Researcher: The target is glutaredoxin from a Deltaproteobacteria bacterium, with this sequence: MARVTMYTTTVCPFCMQAKRLLRERGISYEEINVETDASLRDEMISRAAGRRTVPQIFIDDAHVGGYVELRALADRGGLAHLP

The starting minibinder is: PSAEEIYESMRRWEEDLDVEEALEEMERGHELMPDEDSEEMRNMKEGIRLFIAELRERIRRKNQ

In silico complex, binder last:
């Protein structure tokens, strides 16, 4: 099954909205908070092709992007197959 | 969280950001925030608005 991963910080409005979007659709996700861990922050940046903003969202190994990109994907039905 | 807390969190995180890239992302995301009339949503939108204003001011100073 495909798995959604989201890199976040604790007080992050777009992270909050991305989580809301997934929860409203019943989609499970793994959250990785990078706020206090430089190794996790570096991991996010590497996987996100140099993007440093939060959230950064992945479906398995495929980089979706942030809230705007997740919203666009959802709007065109691209999340319909996720558990 | 209050609008001020949201603004301060965003400001701390942006220390390493490209200011112009950050502004573009914040403006795009702000435009897509739900049209919900709640205290929580108003605080989020206001915090984002404050951060956008700061990024715009930094760009103005950089160009002087």
């Amino acid at each position: 099954m495909a798995r959604v991963t989201m890199y976040t910080t604790t007080v992050c409005p777009f992270c909050m909205q991305a989580k809301r979007l997934l929860r409203e659709r019943g989609i499970s996700y793994e959250e990785i908070n990078v706020e206090t861990d430089a190794s996790l922050r570096d991991e996010m940046i590497s996987r996100a092709a140099g993007r440093r903003t939060v959230p950064q969202i992945f479906i398995d190994d495929a980089h979706v992007g942030g809230y705007v990109e997740l919203r666009a994907l959802a709007d065109r039905g691209g999340l319909a197959h996720l558990p | 969280p209050s609008a001020e807390e949201i603004y301060e969190s965003m400001r701390r995180w942006e220390e390493d950001l490209d200011v112009e890239e950050a502004l573009e992302e914040m403006e795009r995301g702000h435009e897509l925030m739900p049209d919900e009339d709640s205290e929580e949503m108003r605080n989020m939108k206001e915090g984002i608005r404050l951060f956008i204003a700061e990024l715009r001011e930094r760009i103005r100073r950089k160009n002087q």

Modeller: Every structure and binding outcome here comes from computation rather than experiment.

Researcher: Will E to I at position 36, in a binder loop, let the binder engage the target more strongly?

Modeller: No, about as strongly, by prediction. E36 forms a salt bridge with the target's R20, while isoleucine rests against that arginine. Binder D16 also loses its bridge to target R41. The new nonpolar contact may offset these losses. The starting design remains the baseline.

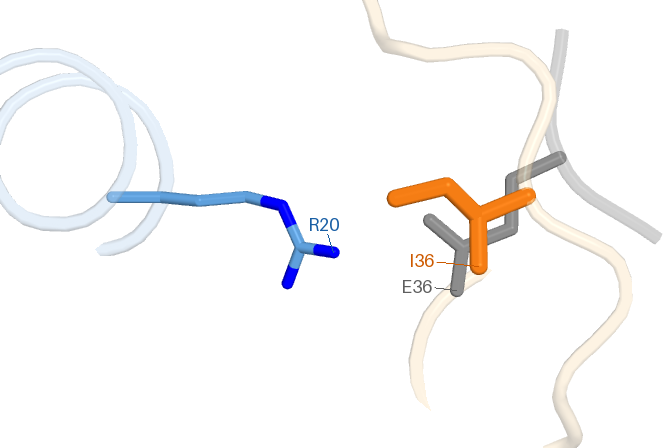
E to I at position 36 beside target R20, with the old side chain gray, the new one orange and target residues blue. In every panel, a dashed line is a polar contact in that particular model; a bond that most other predictions lack is treated as absent in the text.

Researcher: Where does E to R at loop position 15 land relative to the baseline?

Modeller: On par in predicted binding, so E15 stays. Neither side chain holds a lasting contact with the target, which probably explains why reversing the charge matters so little.

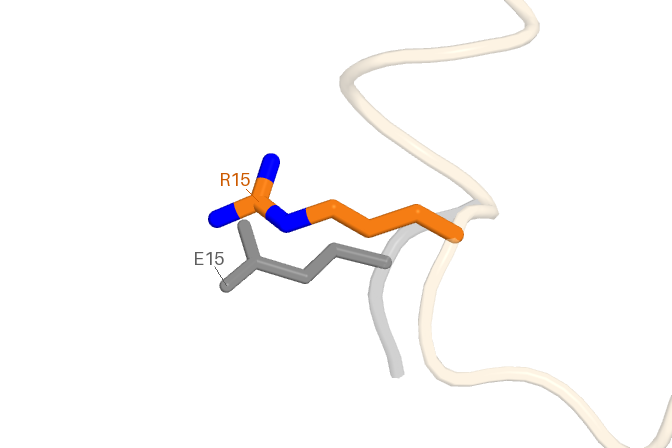
E to R at position 15, with no target residue close enough to draw.

Researcher: Does the mutant with S to M at position 9, in helix 1, outperform the baseline?

Modeller: No, it is predicted to underperform. Serine lies against the target's V11 and hydrogen-bonds to its backbone. Methionine keeps the contact but has no hydroxyl, and the missing bond is the likely cost.

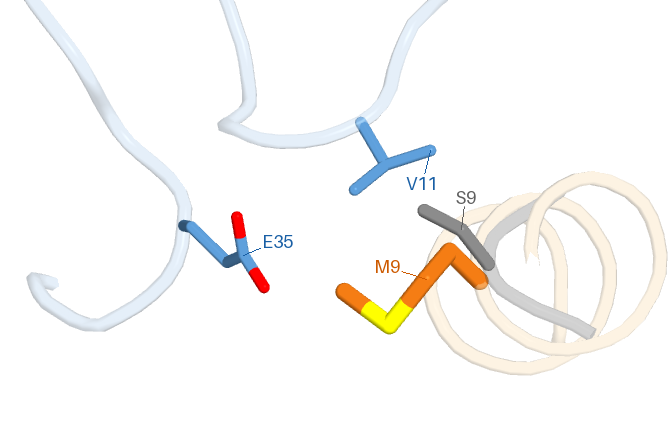
S to M at position 9, with target V11 and E35.

Researcher: Will L to I at position 32, in helix 2, strengthen binding?

Modeller: No, modelled binding is about as strong, so leucine stays. Its backbone hydrogen-bonds to the target's Y67 and R71, and it touches V68. Isoleucine leans on all of them but drops the Y67 bond, while binder E21 gains a salt bridge to target R51. The exchanges seem to cancel.

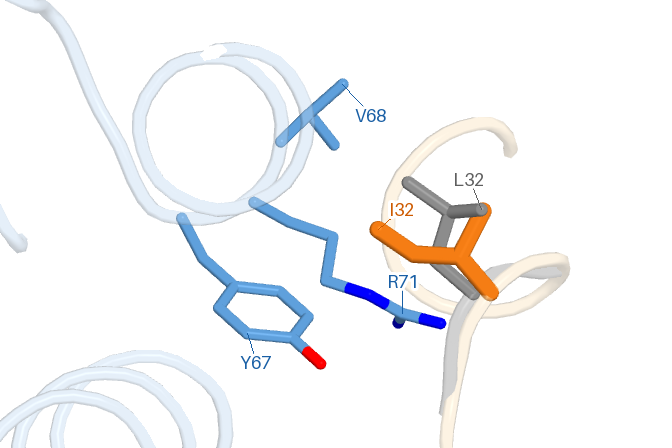
L to I at position 32, with target Y67, V68 and R71.

Researcher: Where does G to Y at position 29, also in helix 2, land?

Modeller: Far below the baseline in the predictions. Glycine just grazes the target's F14, Y67 and V68, and with tyrosine no reliable bound arrangement emerges. The helix probably passes too close to the target here to admit an aromatic ring.

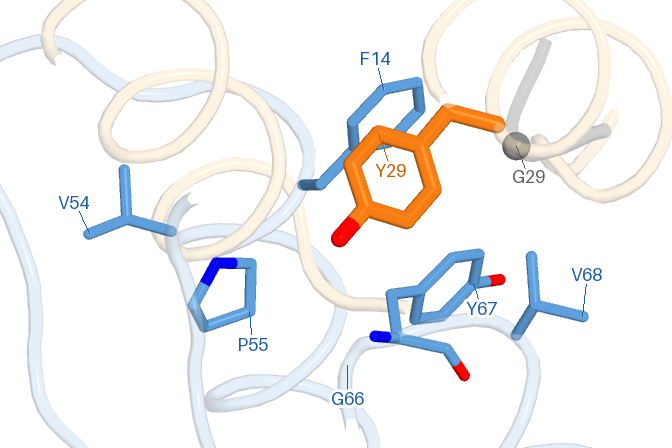
G to Y at position 29, laid onto the earlier design's pose, with target F14, V54, P55, G66, Y67 and V68.

Researcher: Does H to L at position 30, next along that helix, outperform the baseline?

Modeller: Yes, it is predicted to outperform, and it becomes the baseline. Both residues only skim the target's F14. Elsewhere, binder P34 loses contact with target Q17, and binder E25 comes near the like-charged target E69. These contacts don't explain the gain, though leucine might stabilize the binder's helix.

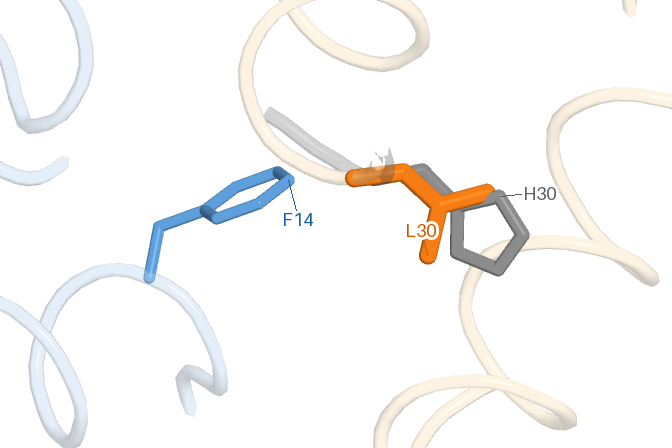
H to L at position 30, with target F14.

Researcher: Will E to Y at position 14, in helix 1, let the binder engage more strongly?

Modeller: Yes, more strongly as modelled, and the change is carried forward. Glutamate hardly reaches the target's T53, whereas tyrosine lies against it and hydrogen-bonds to the backbone of V54, plausibly anchoring the helix to this target loop. Binder W13 also picks up contact with target E35, and binder R28 a salt bridge with target E69, while binder E25 loses its hydrogen bond to T53.

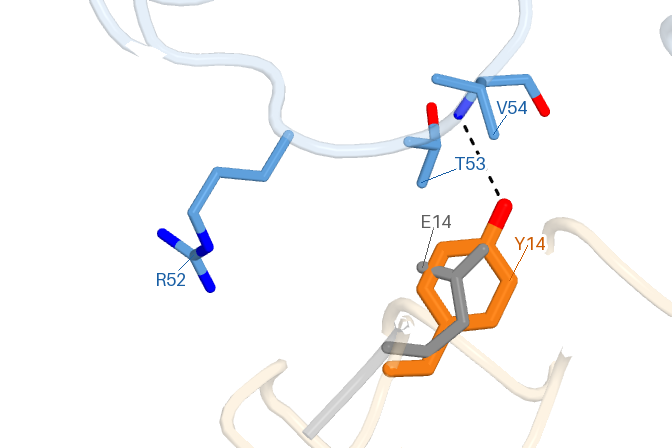
E to Y at position 14, with target R52, T53 and V54.

Researcher: Where does L to R at position 32, in helix 2, land relative to that baseline?

Modeller: Above it in predicted binding, so R32 is kept. Like leucine in this baseline, arginine touches the target's V68 and makes a backbone hydrogen bond to Y67. A salt bridge appears elsewhere, between binder R12 and target E35. That may contribute, but the local contacts offer no explanation.

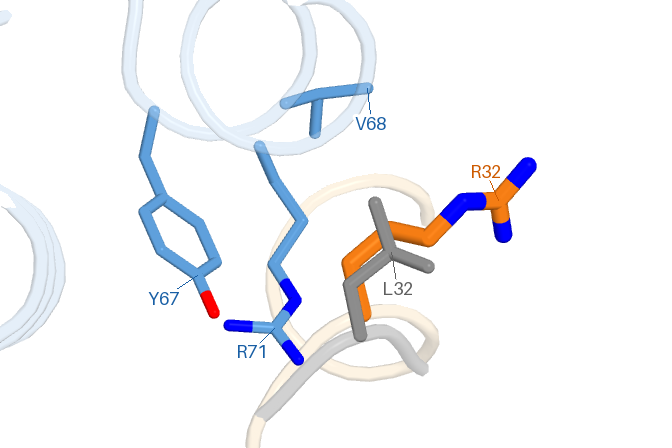
L to R at position 32, with target Y67, V68 and R71.

Researcher: Does V to P at position 19, early in helix 2, outperform the baseline?

Modeller: No, they are expected to perform alike, and valine stays. Neither residue consistently meets the target. Proline often disrupts helices, but is probably tolerated this near the start of one.

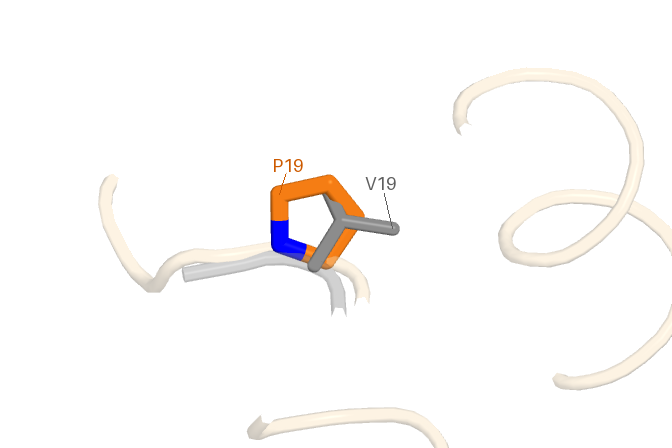
V to P at position 19, with no target residue near enough to show.

Researcher: Will E to N at position 25, in helix 2, make the binder hold more strongly?

Modeller: No, about as strongly, by prediction, so E25 remains. Asparagine sits against the target's T53 as glutamate does, suggesting that the negative charge is dispensable. The bridge from binder R12 to target E35 disappears without evident cost.

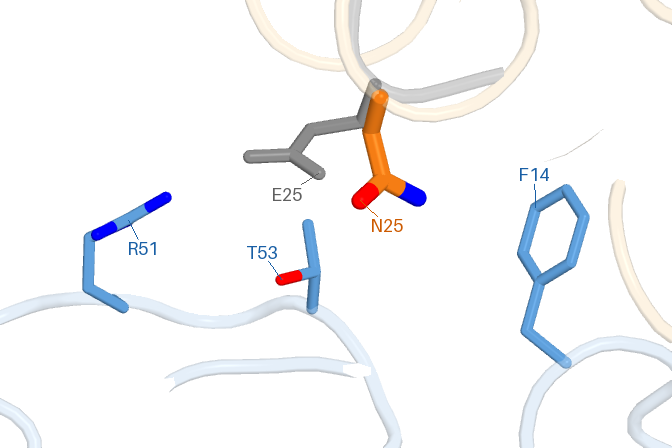
E to N at position 25, with target F14, R51 and T53.

Researcher: And where does E to K at position 25 land?

Modeller: Far below the baseline in computed binding. Lysine gives up the snug contact with the target's T53, only brushing it and F14. Since neutral asparagine is tolerated, the likely trouble is that lost fit, or a positive charge near the target's R51.

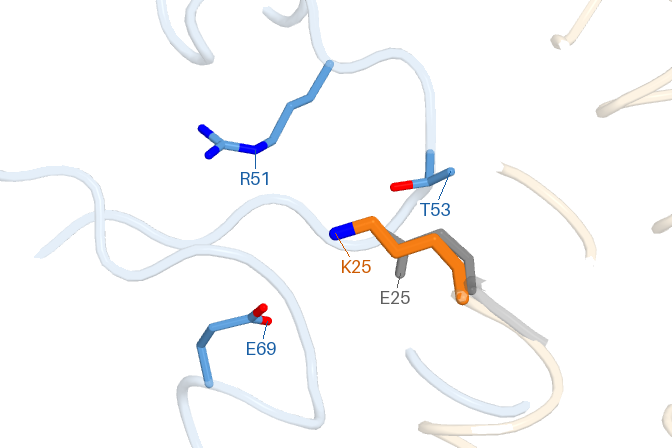
E to K at position 25, with target R51, T53 and E69.

Researcher: Does the mutant with M to I at position 41, in helix 3, outperform the baseline?

Modeller: No, the predictions have them performing alike, and methionine stays. Either residue makes only glancing contact with the target's Q17 and R20, so this position seems peripheral. Binder R12 again loses its bridge to target E35.

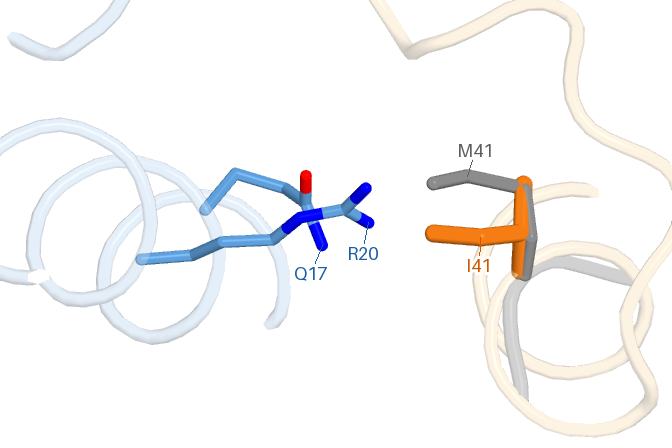
M to I at position 41, with target Q17 and R20.

Researcher: Will R to H at position 28, in helix 2, let the binder engage more strongly?

Modeller: No, less strongly as modelled. Arginine lies along the target's V68 and forms a salt bridge with E69. Histidine, shorter and mostly uncharged, loses the bridge and scarcely reaches V68. Either loss could account for the drop.

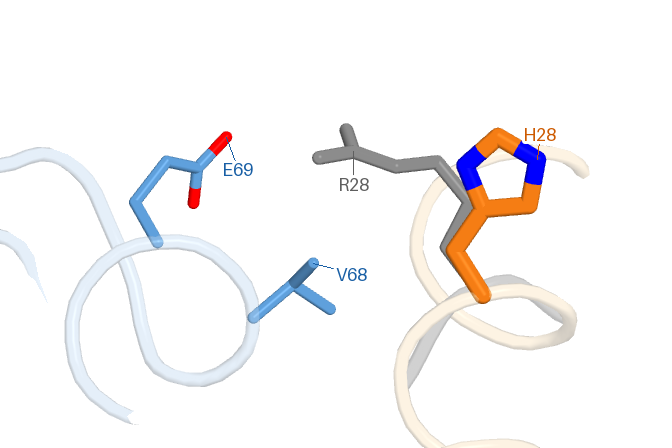
R to H at position 28, with target V68 and E69.

Researcher: Where does I to Y at position 48, in helix 3, land?

Modeller: Far below the baseline, by prediction. Isoleucine nestles against the target's P13 and F14, while the tyrosine mutant cannot be placed on the target with confidence. This hydrophobic patch probably lacks room for a larger ring with a polar tip.

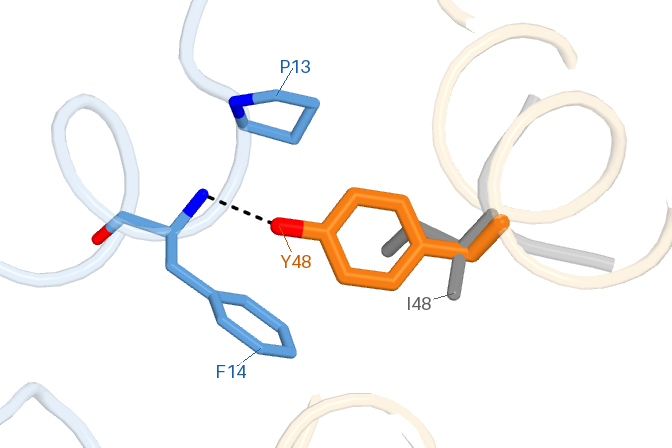
I to Y at position 48, with target P13 and F14.

Researcher: Does R to Q at position 28, back in helix 2, outperform the baseline?

Modeller: No, it is expected to underperform. Glutamine loses the bridge to the target's E69 and most of the contact with V68. Binder E25 regains its hydrogen bond to target T53, and binder R12 loses its bridge to target E35. Taken with histidine, this suggests the site favors arginine's reach and positive charge.

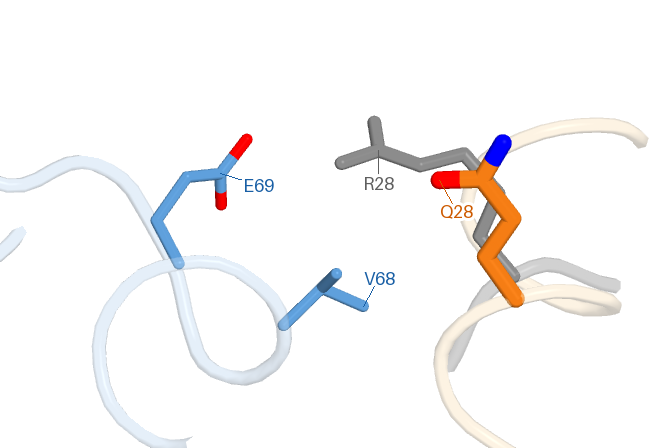
R to Q at position 28, with target V68 and E69.

Researcher: Will Y to F at position 14, in the binder's helix 1, strengthen binding?

Modeller: No, predicted binding is far weaker. The ring still rests on the target's T53, but the hydrogen bond to the V54 backbone is gone, and added contact between binder R32 and target Y67 doesn't compensate. Only a hydroxyl is removed, which points to that bond as tyrosine's main contribution.

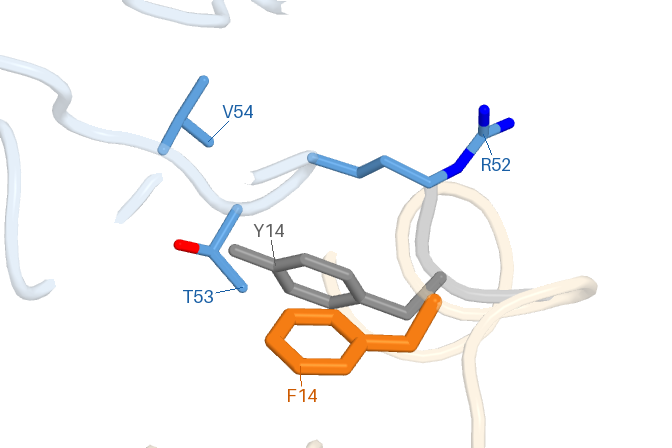
Y to F at position 14, with target R52, T53 and V54.

Researcher: Where does S to L at position 9, in the same helix, land?

Modeller: Far below the baseline in modelled binding. Like methionine, leucine touches the target's V11 without serine's hydrogen bond to its backbone. Binder P1 also comes away from target V11 and M16, so the branched side chain may additionally push this end of the binder outward.

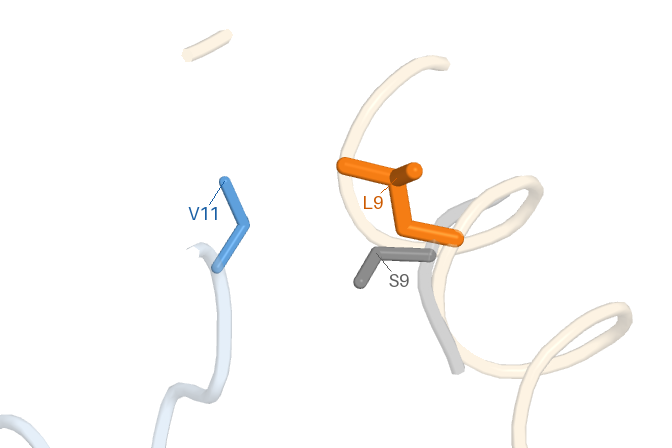
S to L at position 9, with target V11.

Researcher: Does I to W at position 6, also in helix 1, outperform the baseline?

Modeller: No, it underperforms in the predictions. Isoleucine sits on the target's P13. Tryptophan spreads over V11, C12, P13 and M16, but binder P1 loses its hold on V11 and M16. The large ring seems to displace a neighbor rather than improve the fit.

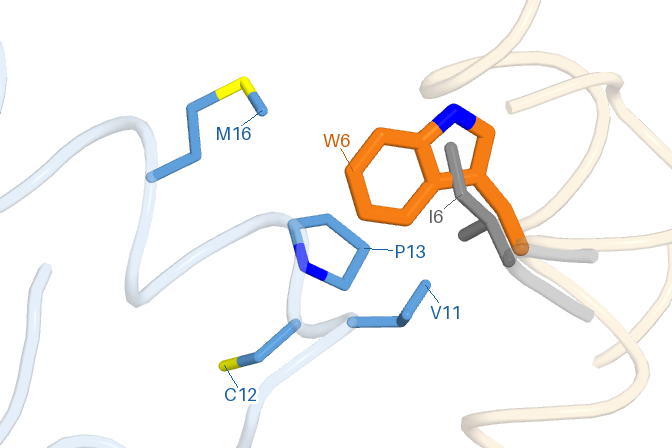
I to W at position 6, with target V11, C12, P13 and M16.

Researcher: Which design is best overall?

Modeller: The one carrying H to L at position 30, E to Y at position 14 and L to R at position 32. It is predicted to bind far better than the starting design, with a confidently modelled interface. Its sequence is: PSAEEIYESMRRWYEDLDVEEALEEMERGLERMPDEDSEEMRNMKEGIRLFIAELRERIRRKNQ

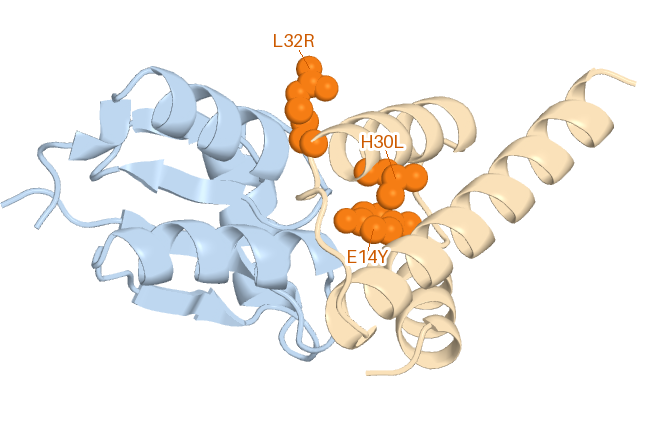
The final complex, with the target pale blue, the binder pale orange and side chains that differ from the start as orange spheres.

Researcher: What does this target want from a binder?

Modeller: The predictions favor hydrophobic side chains around the target's P13 and F14, supplied by binder I6, M10, M26, M33, M44 and I48. Binder W13 covers target T9, V34, E35, R41 and V54, although its role, like that of those methionines, is inferred from contacts alone.

They also favor hydroxyls that reach the target's backbone, from binder S9 to V11 and from binder Y14 to V54, and a long, positive side chain at position 28 facing target E69. Leucine at 30 and arginine at 32 are preferred for less clear reasons, while binder positions 15, 19, 36 and 41 tolerate the changes tried.

They disfavor large aromatics at binder positions 6, 29 and 48, lysine at 25, shorter neutral residues at 28, and removal of the hydroxyl at 9 or 14.